# Substitutions in a nanobody against an HTH cro/C1-type domain

The target was an HTH cro/C1-type domain-containing protein from the Terrabacteria group.

Target sequence: MSKVYLKKLGKNIRNARINNGLSQEKLAELIGKTRNYVGMVERAELNVSVKSLFDFAKVLNVEPKEFFEF

Starting nanobody, numbered sequentially along the chain: QVQLQESGGGVVGPGGSLRLACAFSGRLAGLSNLAWFRQTPGEERDFVAAIRASDGLTSYGDFVEGRFTITRDNAKNTVNLQMNFLKPEDTADYYCAALRLLSIRNQQRYWGQGTQVTVSS

In silico complex, binder last:
Amino acid sequence: MSKVYLKKLGKNIRNARINNGLSQEKLAELIGKTRNYVGMVERAELNVSVKSLFDFAKVLNVEPKEFFEF
Amino acid sequence: QVQLQESGGGVVGPGGSLRLACAFSGRLAGLSNLAWFRQTPGEERDFVAAIRASDGLTSYGDFVEGRFTITRDNAKNTVNLQMNFLKPEDTADYYCAALRLLSIRNQQRYWGQGTQVTVSS
């Protein structure tokens, strides 16, 4: 059950990144993480923290709640 | 509608340079980014470079390795790709693209017709 929601969340993060015209590498740089970390979050291969969601939202110019609109 | 027209493609030797230009017009409000992609026959389009409309932040595909620079001229409504140190592997059709954000989960992408870049050995 939670994996399904993590996949939807990861997809919304990925879409927000693409909407901003950012590579995974550039997004990782902006939030102080590795490219692999961003890829794993987008593919729901790790349980992204709330702190990381706030960091993503800030650099992607979205409200954090938008990641949960599914 | 957004119209995109690429120019500047051609033939160069290895190590050479080309400058691609993309003129964009039409309904420009709401565009989130402008980008370049490339495609070789039988393959999917590869991301080359993008520039974020809100602040001009740039991103590049891994294979670029610092050789290309994307810039935007708002006065001329153009997006340019300066390509240096070209290699035979850079041979492809290069496409300008624009993305309009309708929602976080719904986007429209517009494409130009493409311009051919050939790097002959």

All structures and binding effects described here were predicted by computation, and none was measured.

## Candidate 1: R52K/S103K

In the starting nanobody, the first template, Arg52 of CDR2 hydrogen-bonded to the target's Asn20 and Val59 backbone, while Ser103 of CDR3 grazed target Asn19. When both became lysine, predicted binding declined. No reliable complex emerged. Lysine may have lacked arginine's capacity to bridge two acceptors, though neither substitution was tried alone.

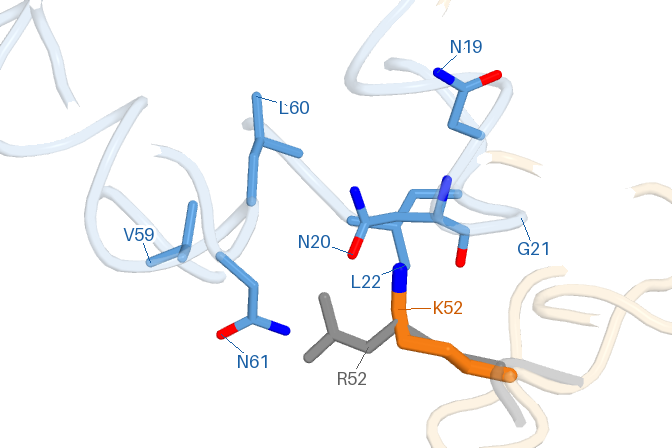
R52K laid onto the template's pose, with the old side chain gray, the new one orange and target residues, including Asn20 and Val59, blue. Dashes in these pictures mark polar contacts in a single prediction; a bond that most other predictions lack is treated as absent in the text.

## Candidate 2: R109I

Arg109 of CDR3 only brushed target Ile18. Replacing it with isoleucine neither helped nor hurt predicted binding, and the template was kept. The candidate's placement was uncertain, but the result suggested that Arg109 contributed little in the starting design.

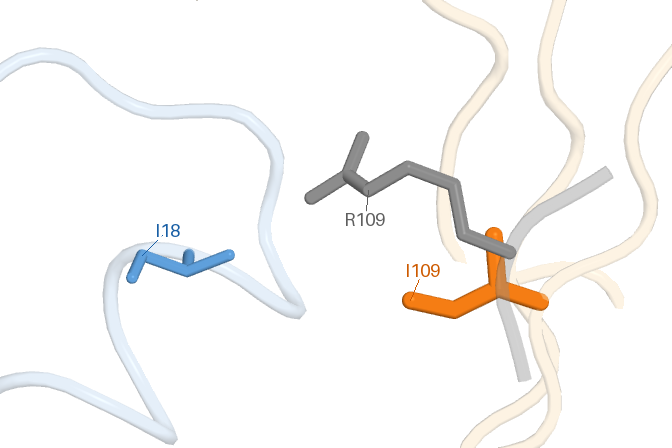
R109I beside target Ile18.

## Candidate 3: N33Q/A50L/S59Q

Asn33 of CDR1 hydrogen-bonded to the target backbone at Ile18 and Asn19. In CDR2, Ser59 did likewise at Gly21 and Ser23, and Ala50 rested on Gly21. With all three enlarged, the complex was predicted to be looser. It could not be modelled with confidence; such close approach to the target's main chain probably left little spare room.

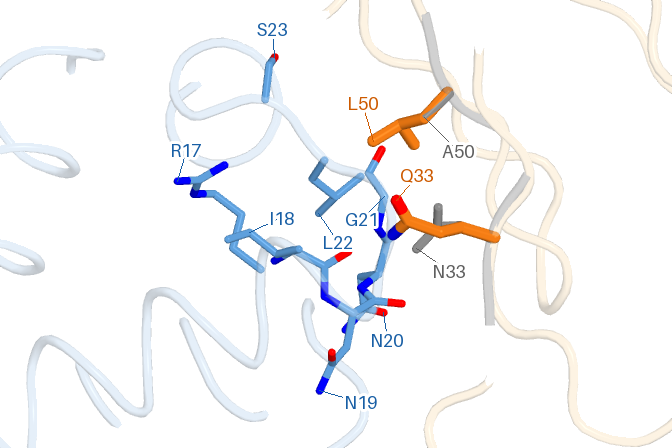
N33Q/A50L laid onto the template's pose, along target Arg17 to Ser23.

## Candidate 4: T58E/I104Q

Thr58 of CDR2 scarcely reached target Lys26, whereas Ile104 of CDR3 lay against the target's helical residues Asn12, Ala16, Glu66 and Phe67. With T58E/I104Q, predicted binding deteriorated. No dependable structure resulted. Burying a polar amide beside alanine and phenylalanine was a plausible cost, although the added glutamate could also have mattered.

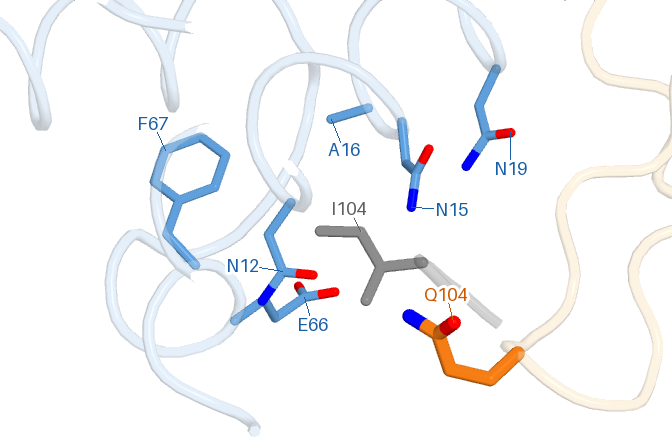
I104Q laid onto the template's pose, near target Asn12, Ala16, Glu66 and Phe67.

## Candidate 5: S32D

Ser32 of CDR1 hydrogen-bonded to the backbone of target Asn19. When aspartate was introduced, predicted binding improved, and this candidate became the template.

Asp32 itself made no lasting contact. Elsewhere, framework Phe37 met target Ile18, and framework Phe47 met target Leu22 and Ser23. The binder's Asn33 and Leu57 left target Gly21 and Leu22, respectively, and its Arg52 lost the hydrogen bond to Asn20. The gain may therefore have come from a shift in seating that let two aromatic rings cover target surface.

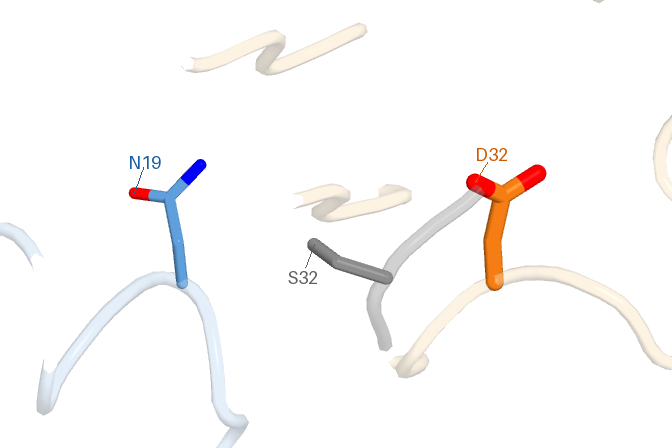
S32D beside target Asn19.

## Candidate 6: N33P/I104R

In the new template, Asn33 bonded to the backbone of target Asn19, and Ile104 nestled among target Asn12, Val62, Glu66 and Phe67. Proline and arginine at these positions hurt predicted binding severely. The bound arrangement was unresolved, and either could have been responsible: proline cannot donate a hydrogen bond, and arginine brought charge to a partly nonpolar patch.

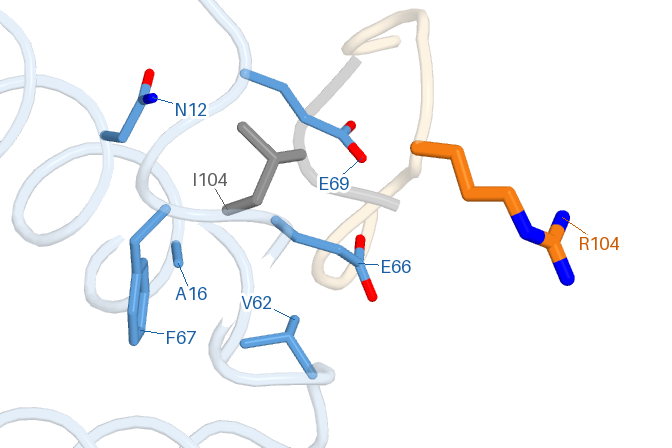
I104R laid onto the template's pose, near target Val62, Glu66 and Phe67.

## Candidate 7: I104L

Besides filling that patch, the binder's Ile104 hydrogen-bonded through its backbone to target Glu66. The complex bearing leucine there was predicted to be looser. Leu104 kept the bond and most of the packing, trading target Asn12 for Ala16. Branching may have affected the fit, but the contacts did not clearly explain the loss.

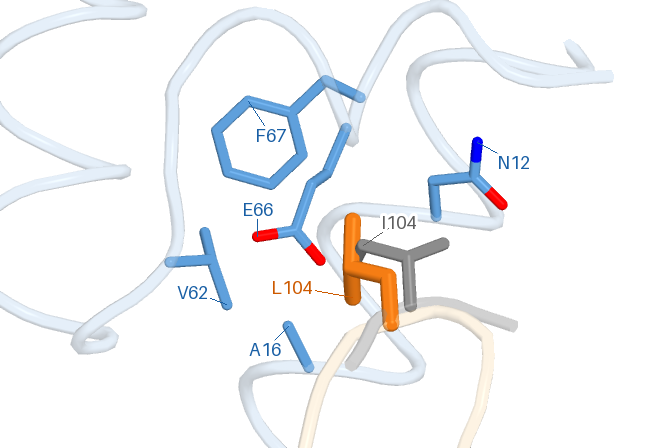
I104L among target Asn12, Ala16, Val62, Glu66 and Phe67.

## Candidate 8: L101M/R109Q

Leu101 of CDR3 touched target Ala16, Asn19 and Val62. The binder's Arg109 now hydrogen-bonded to target Asn15 and Asn19 and leaned on Ile18. With L101M/R109Q, predicted binding deteriorated sharply. No trustworthy complex was found. The shorter glutamine probably could not reach both asparagines, though methionine's share of the loss was unknown.

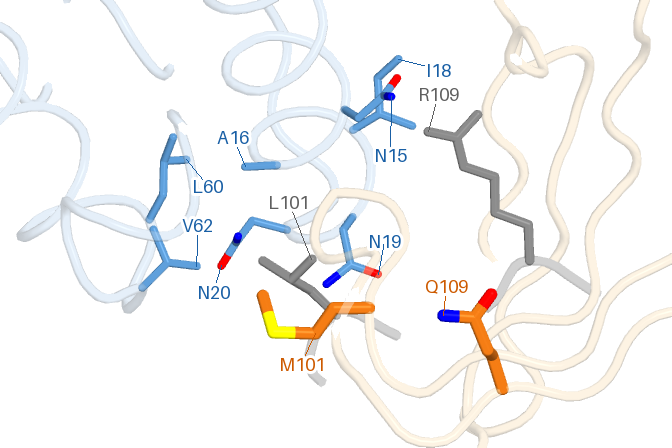
L101M/R109Q near target Asn15, Ala16, Asn19 and Val62.

## Candidate 9: Q107L

Gln107 of CDR3 lay against target Asn15 and Asn19. When leucine was introduced, predicted binding fell steeply. The nanobody found no settled position. In this template, an amide may have suited the two polar neighbours better than a hydrocarbon did.

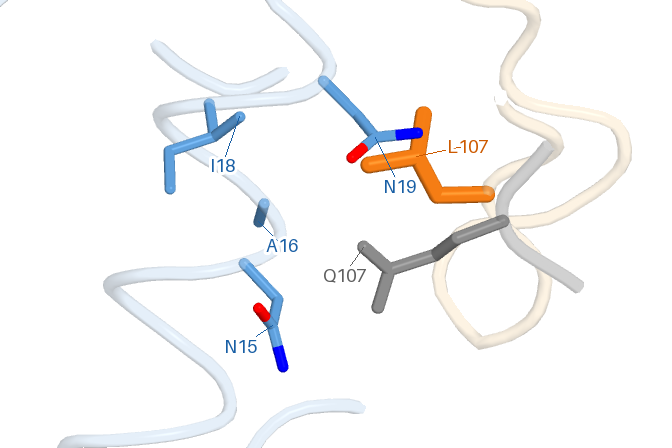
Q107L laid onto the template's pose, near target Asn15 and Asn19.

## Candidate 10: L57E/L99Y/Q108S

Leu57 of CDR2 touched target Lys26 and Leu30. In CDR3, Leu99 covered target Ile18 and Asn19, and the Gln108 backbone bonded to that asparagine. The three substitutions hurt predicted binding badly, leaving the geometry undetermined. Lost nonpolar packing at position 57 or crowding by tyrosine could have contributed.

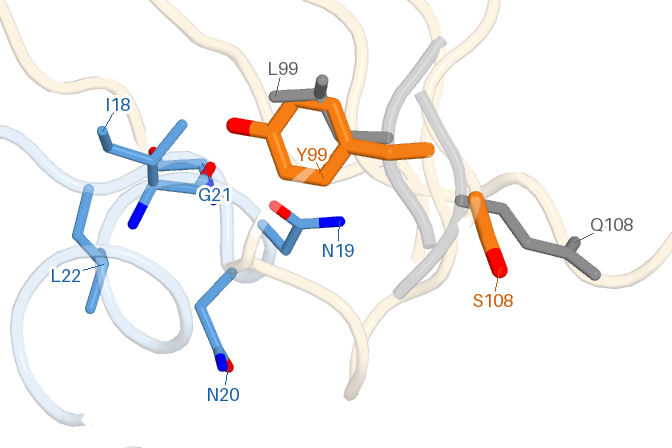
L99Y/Q108S laid onto the template's pose, along target Ile18 to Leu22.

## Candidate 11: N33S/A50S/Q107R

The binder's Asn33 engaged target Asn19 and Asn20, its Ala50 met Gly21, and its Gln107 met Asn15 and Asn19. With two serines and an arginine in their places, the complex was predicted to be much looser. No convincing structure emerged, perhaps because three contacts around one helix end were disturbed together.

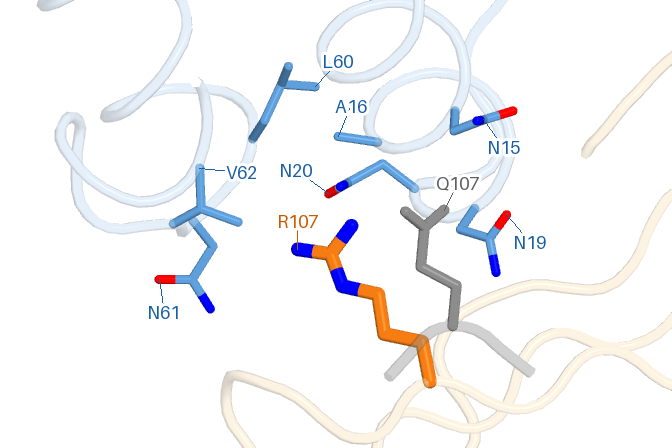
Q107R laid onto the template's pose, near target Asn15, Asn19 and Val62.

## Candidate 12: L57F

Leu57 of the binder rested on the target helix carrying Lys26 and Leu30. With phenylalanine there, predicted binding deteriorated greatly. Its contacts could not be established, but hydrophobicity alone seemed insufficient: a broad, rigid ring may not have fitted where leucine did.

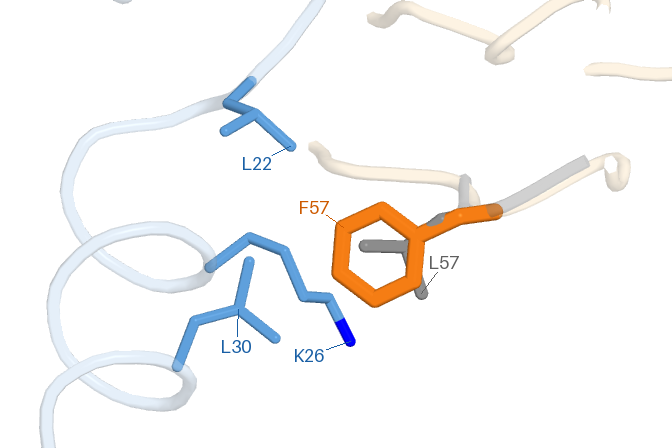
L57F laid onto the template's pose, near target Leu22, Lys26 and Leu30.

## Candidate 13: A50Y/R52Y/L99G

The binder's Ala50 touched target Gly21, its Arg52 reached Leu22 and the Val59 backbone, and its Leu99 covered Ile18 and Asn19. When two tyrosines and a glycine were introduced, predicted binding dropped sharply. The model gave no secure placement. The rings may have crowded the target loop while glycine removed packing on the helix.

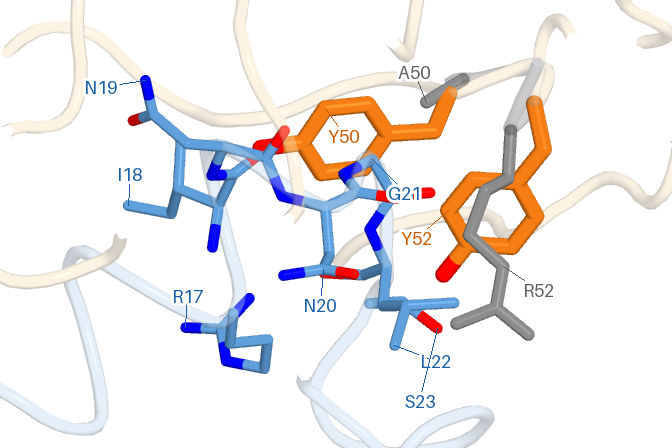
A50Y/R52Y laid onto the template's pose, along target Arg17 to Ser23.

## Candidate 14: A50T

The binder's Ala50, resting on target Gly21, was this time changed alone. Threonine hurt predicted binding severely, and no reliable complex was obtained. Because glycine lets a partner come right up to the main chain, even a small branched residue was probably too much.

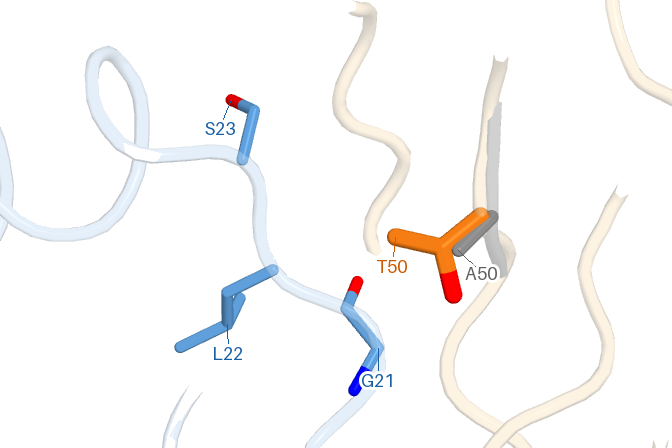
A50T laid onto the template's pose, near target Gly21, Leu22 and Ser23.

## Candidate 15: L101F/Q107L

In CDR3, Leu101 contacted target Ala16, Asn19 and Val62, and Gln107 contacted target Asn15 and Asn19. The complex bearing phenylalanine and leucine at these positions was predicted to be far tighter, and both joined S32D in the template.

The new residues kept the same partners. The binder's Asn33 regained target Gly21, and its Tyr60 backbone bonded to Ser23; its Arg52 left Leu22, and its Asp62 no longer lay near the like-charged Glu25. Since Q107L alone had been strongly unfavorable in the same template, Phe101 made the difference, perhaps by filling the space between target Ala16 and Val62 more completely. Whether Leu107 then helped or was merely tolerated remained unknown.

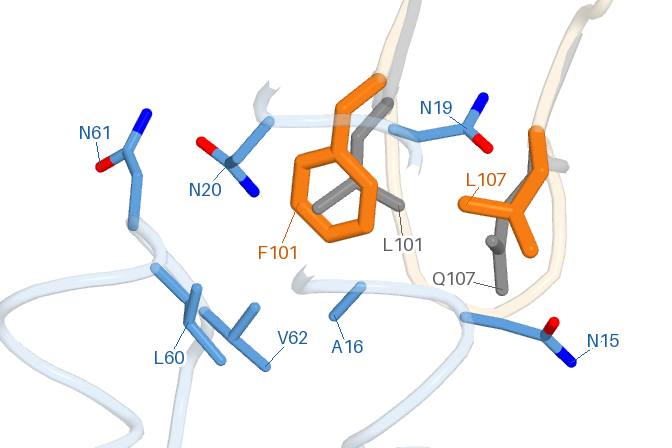
L101F/Q107L near target Asn15, Ala16, Asn19 and Val62.

## Candidate 16: A50S/L99I/I104R

The template's Ala50 met target Gly21, its Leu99 met Ile18 and Asn19, and its Ile104 met Asn12, Glu66 and Phe67. With all three replaced, predicted binding deteriorated markedly. No firm structure was available to apportion the loss, though it echoed earlier candidates containing Ser50 or Arg104.

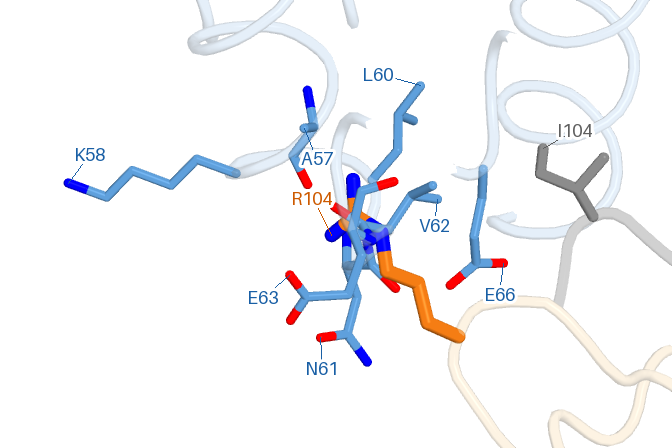
I104R laid onto the template's pose, near target Val62, Glu63 and Glu66.

## Candidate 17: L31S/I104L/R105K

Leu31 of CDR1 had no persistent target contact. In CDR3, Ile104 touched target Asn12, Glu66 and Phe67, and Arg105 lay against target Glu69. When the three substitutions were introduced, predicted binding improved, and all entered the template.

Ser31 likewise stayed off the target. Leu104 kept isoleucine's contacts and added target Ala16 and Val62, Lys105 formed a salt bridge with target Glu69, and the binder's Arg109 gained packing against Ile18. The charge pair and broader packing were plausible causes. No single substitution could be credited, however, especially as I104L alone had been unfavorable in an earlier template.

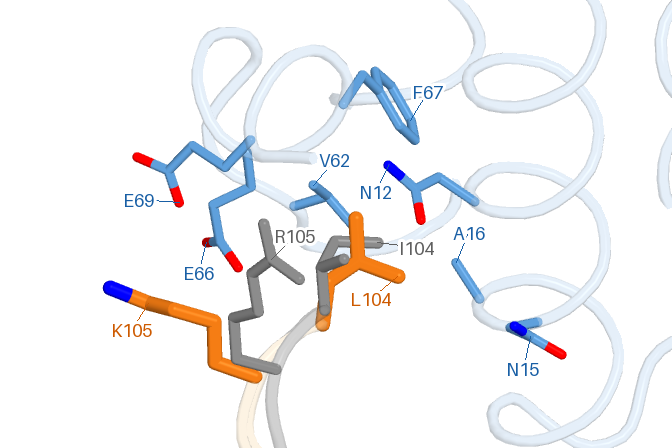
I104L/R105K near target Ala16, Val62, Phe67 and Glu69.

## Candidate 18: R109Q

The binder's Arg109 hydrogen-bonded to target Asn15 and Asn19 and lay across Ile18. Glutamine in its place hurt predicted binding greatly. Gln109 retained only the Asn19 bond, and the backbones of binder Arg100 and Gln108 lost their bonds to that residue, amid smaller packing changes. Arginine thus appeared both to span the helix surface and to steady CDR3 around Asn19.

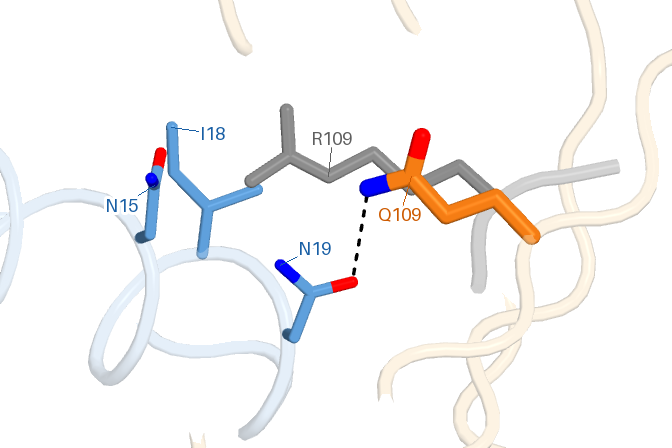
R109Q beside target Asn15, Ile18 and Asn19.

## Candidate 19: R109Y

The same arginine, bridging target Asn15 and Asn19, was changed to tyrosine. The complex was predicted to be much looser, and its arrangement remained uncertain. Tyrosine offered length, but a rigid ring with one hydroxyl probably could not reproduce arginine's hydrogen bonds.

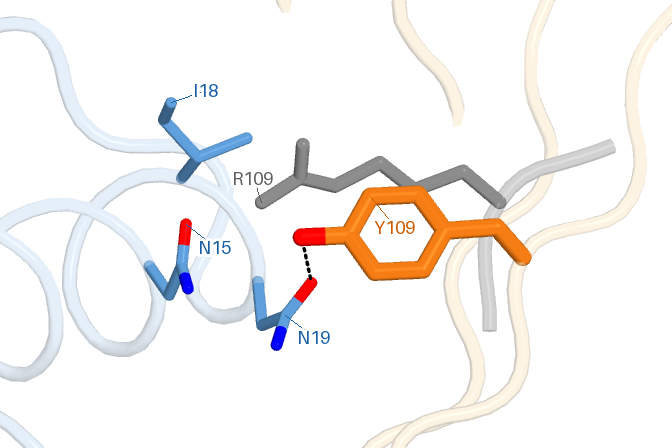
R109Y laid onto the template's pose, near target Asn15, Ile18 and Asn19.

## The final design

Candidate 17 was the best overall, carrying L31S/S32D/L101F/I104L/R105K/Q107L. It was predicted to bind far better than the starting nanobody, and its interface was modelled with confidence.

Final sequence: QVQLQESGGGVVGPGGSLRLACAFSGRLAGSDNLAWFRQTPGEERDFVAAIRASDGLTSYGDFVEGRFTITRDNAKNTVNLQMNFLKPEDTADYYCAALRFLSLKNLQRYWGQGTQVTVSS

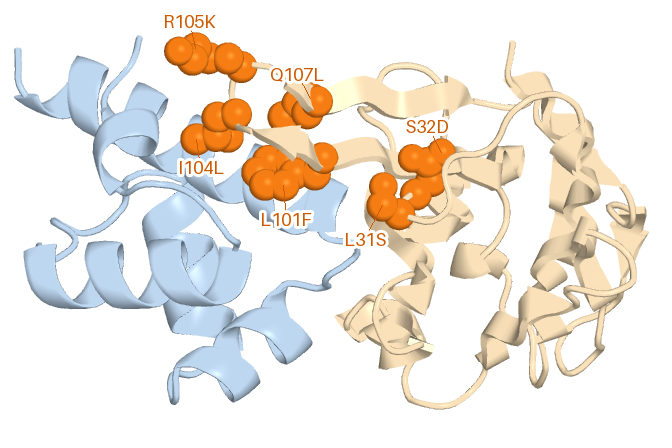
The whole final complex, with the target pale blue, the binder pale orange and side chains that differ from the start as orange spheres.

## What the predictions favored

The interface centred on target Asn19 and the helix leading to it. The predictions favored a long hydrogen-bond donor there, binder Arg109, which became hard to replace once it engaged both Asn15 and Asn19. Backbone bonds from binder positions 100 and 108 supported it, as did nonpolar cover from Phe37, Leu99 and Phe101. Leu107 was favored only alongside Phe101.

The target's Gly21 to Ser23 loop suited compact partners, the binder's Ala50, Asn33 and Ser59, flanked by Phe47, which arrived with S32D. Farther out, the favored design placed Leu57 against target Lys26, an aliphatic residue at position 104 against Val62 and Phe67, and Lys105 and Asp62 opposite target Glu69 and Arg35.

The predictions argued against enlarging binder position 50, putting a ring at 57 or replacing the engaged Arg109. Polar or charged residues at 104 also fared poorly, though they were tried only in combination.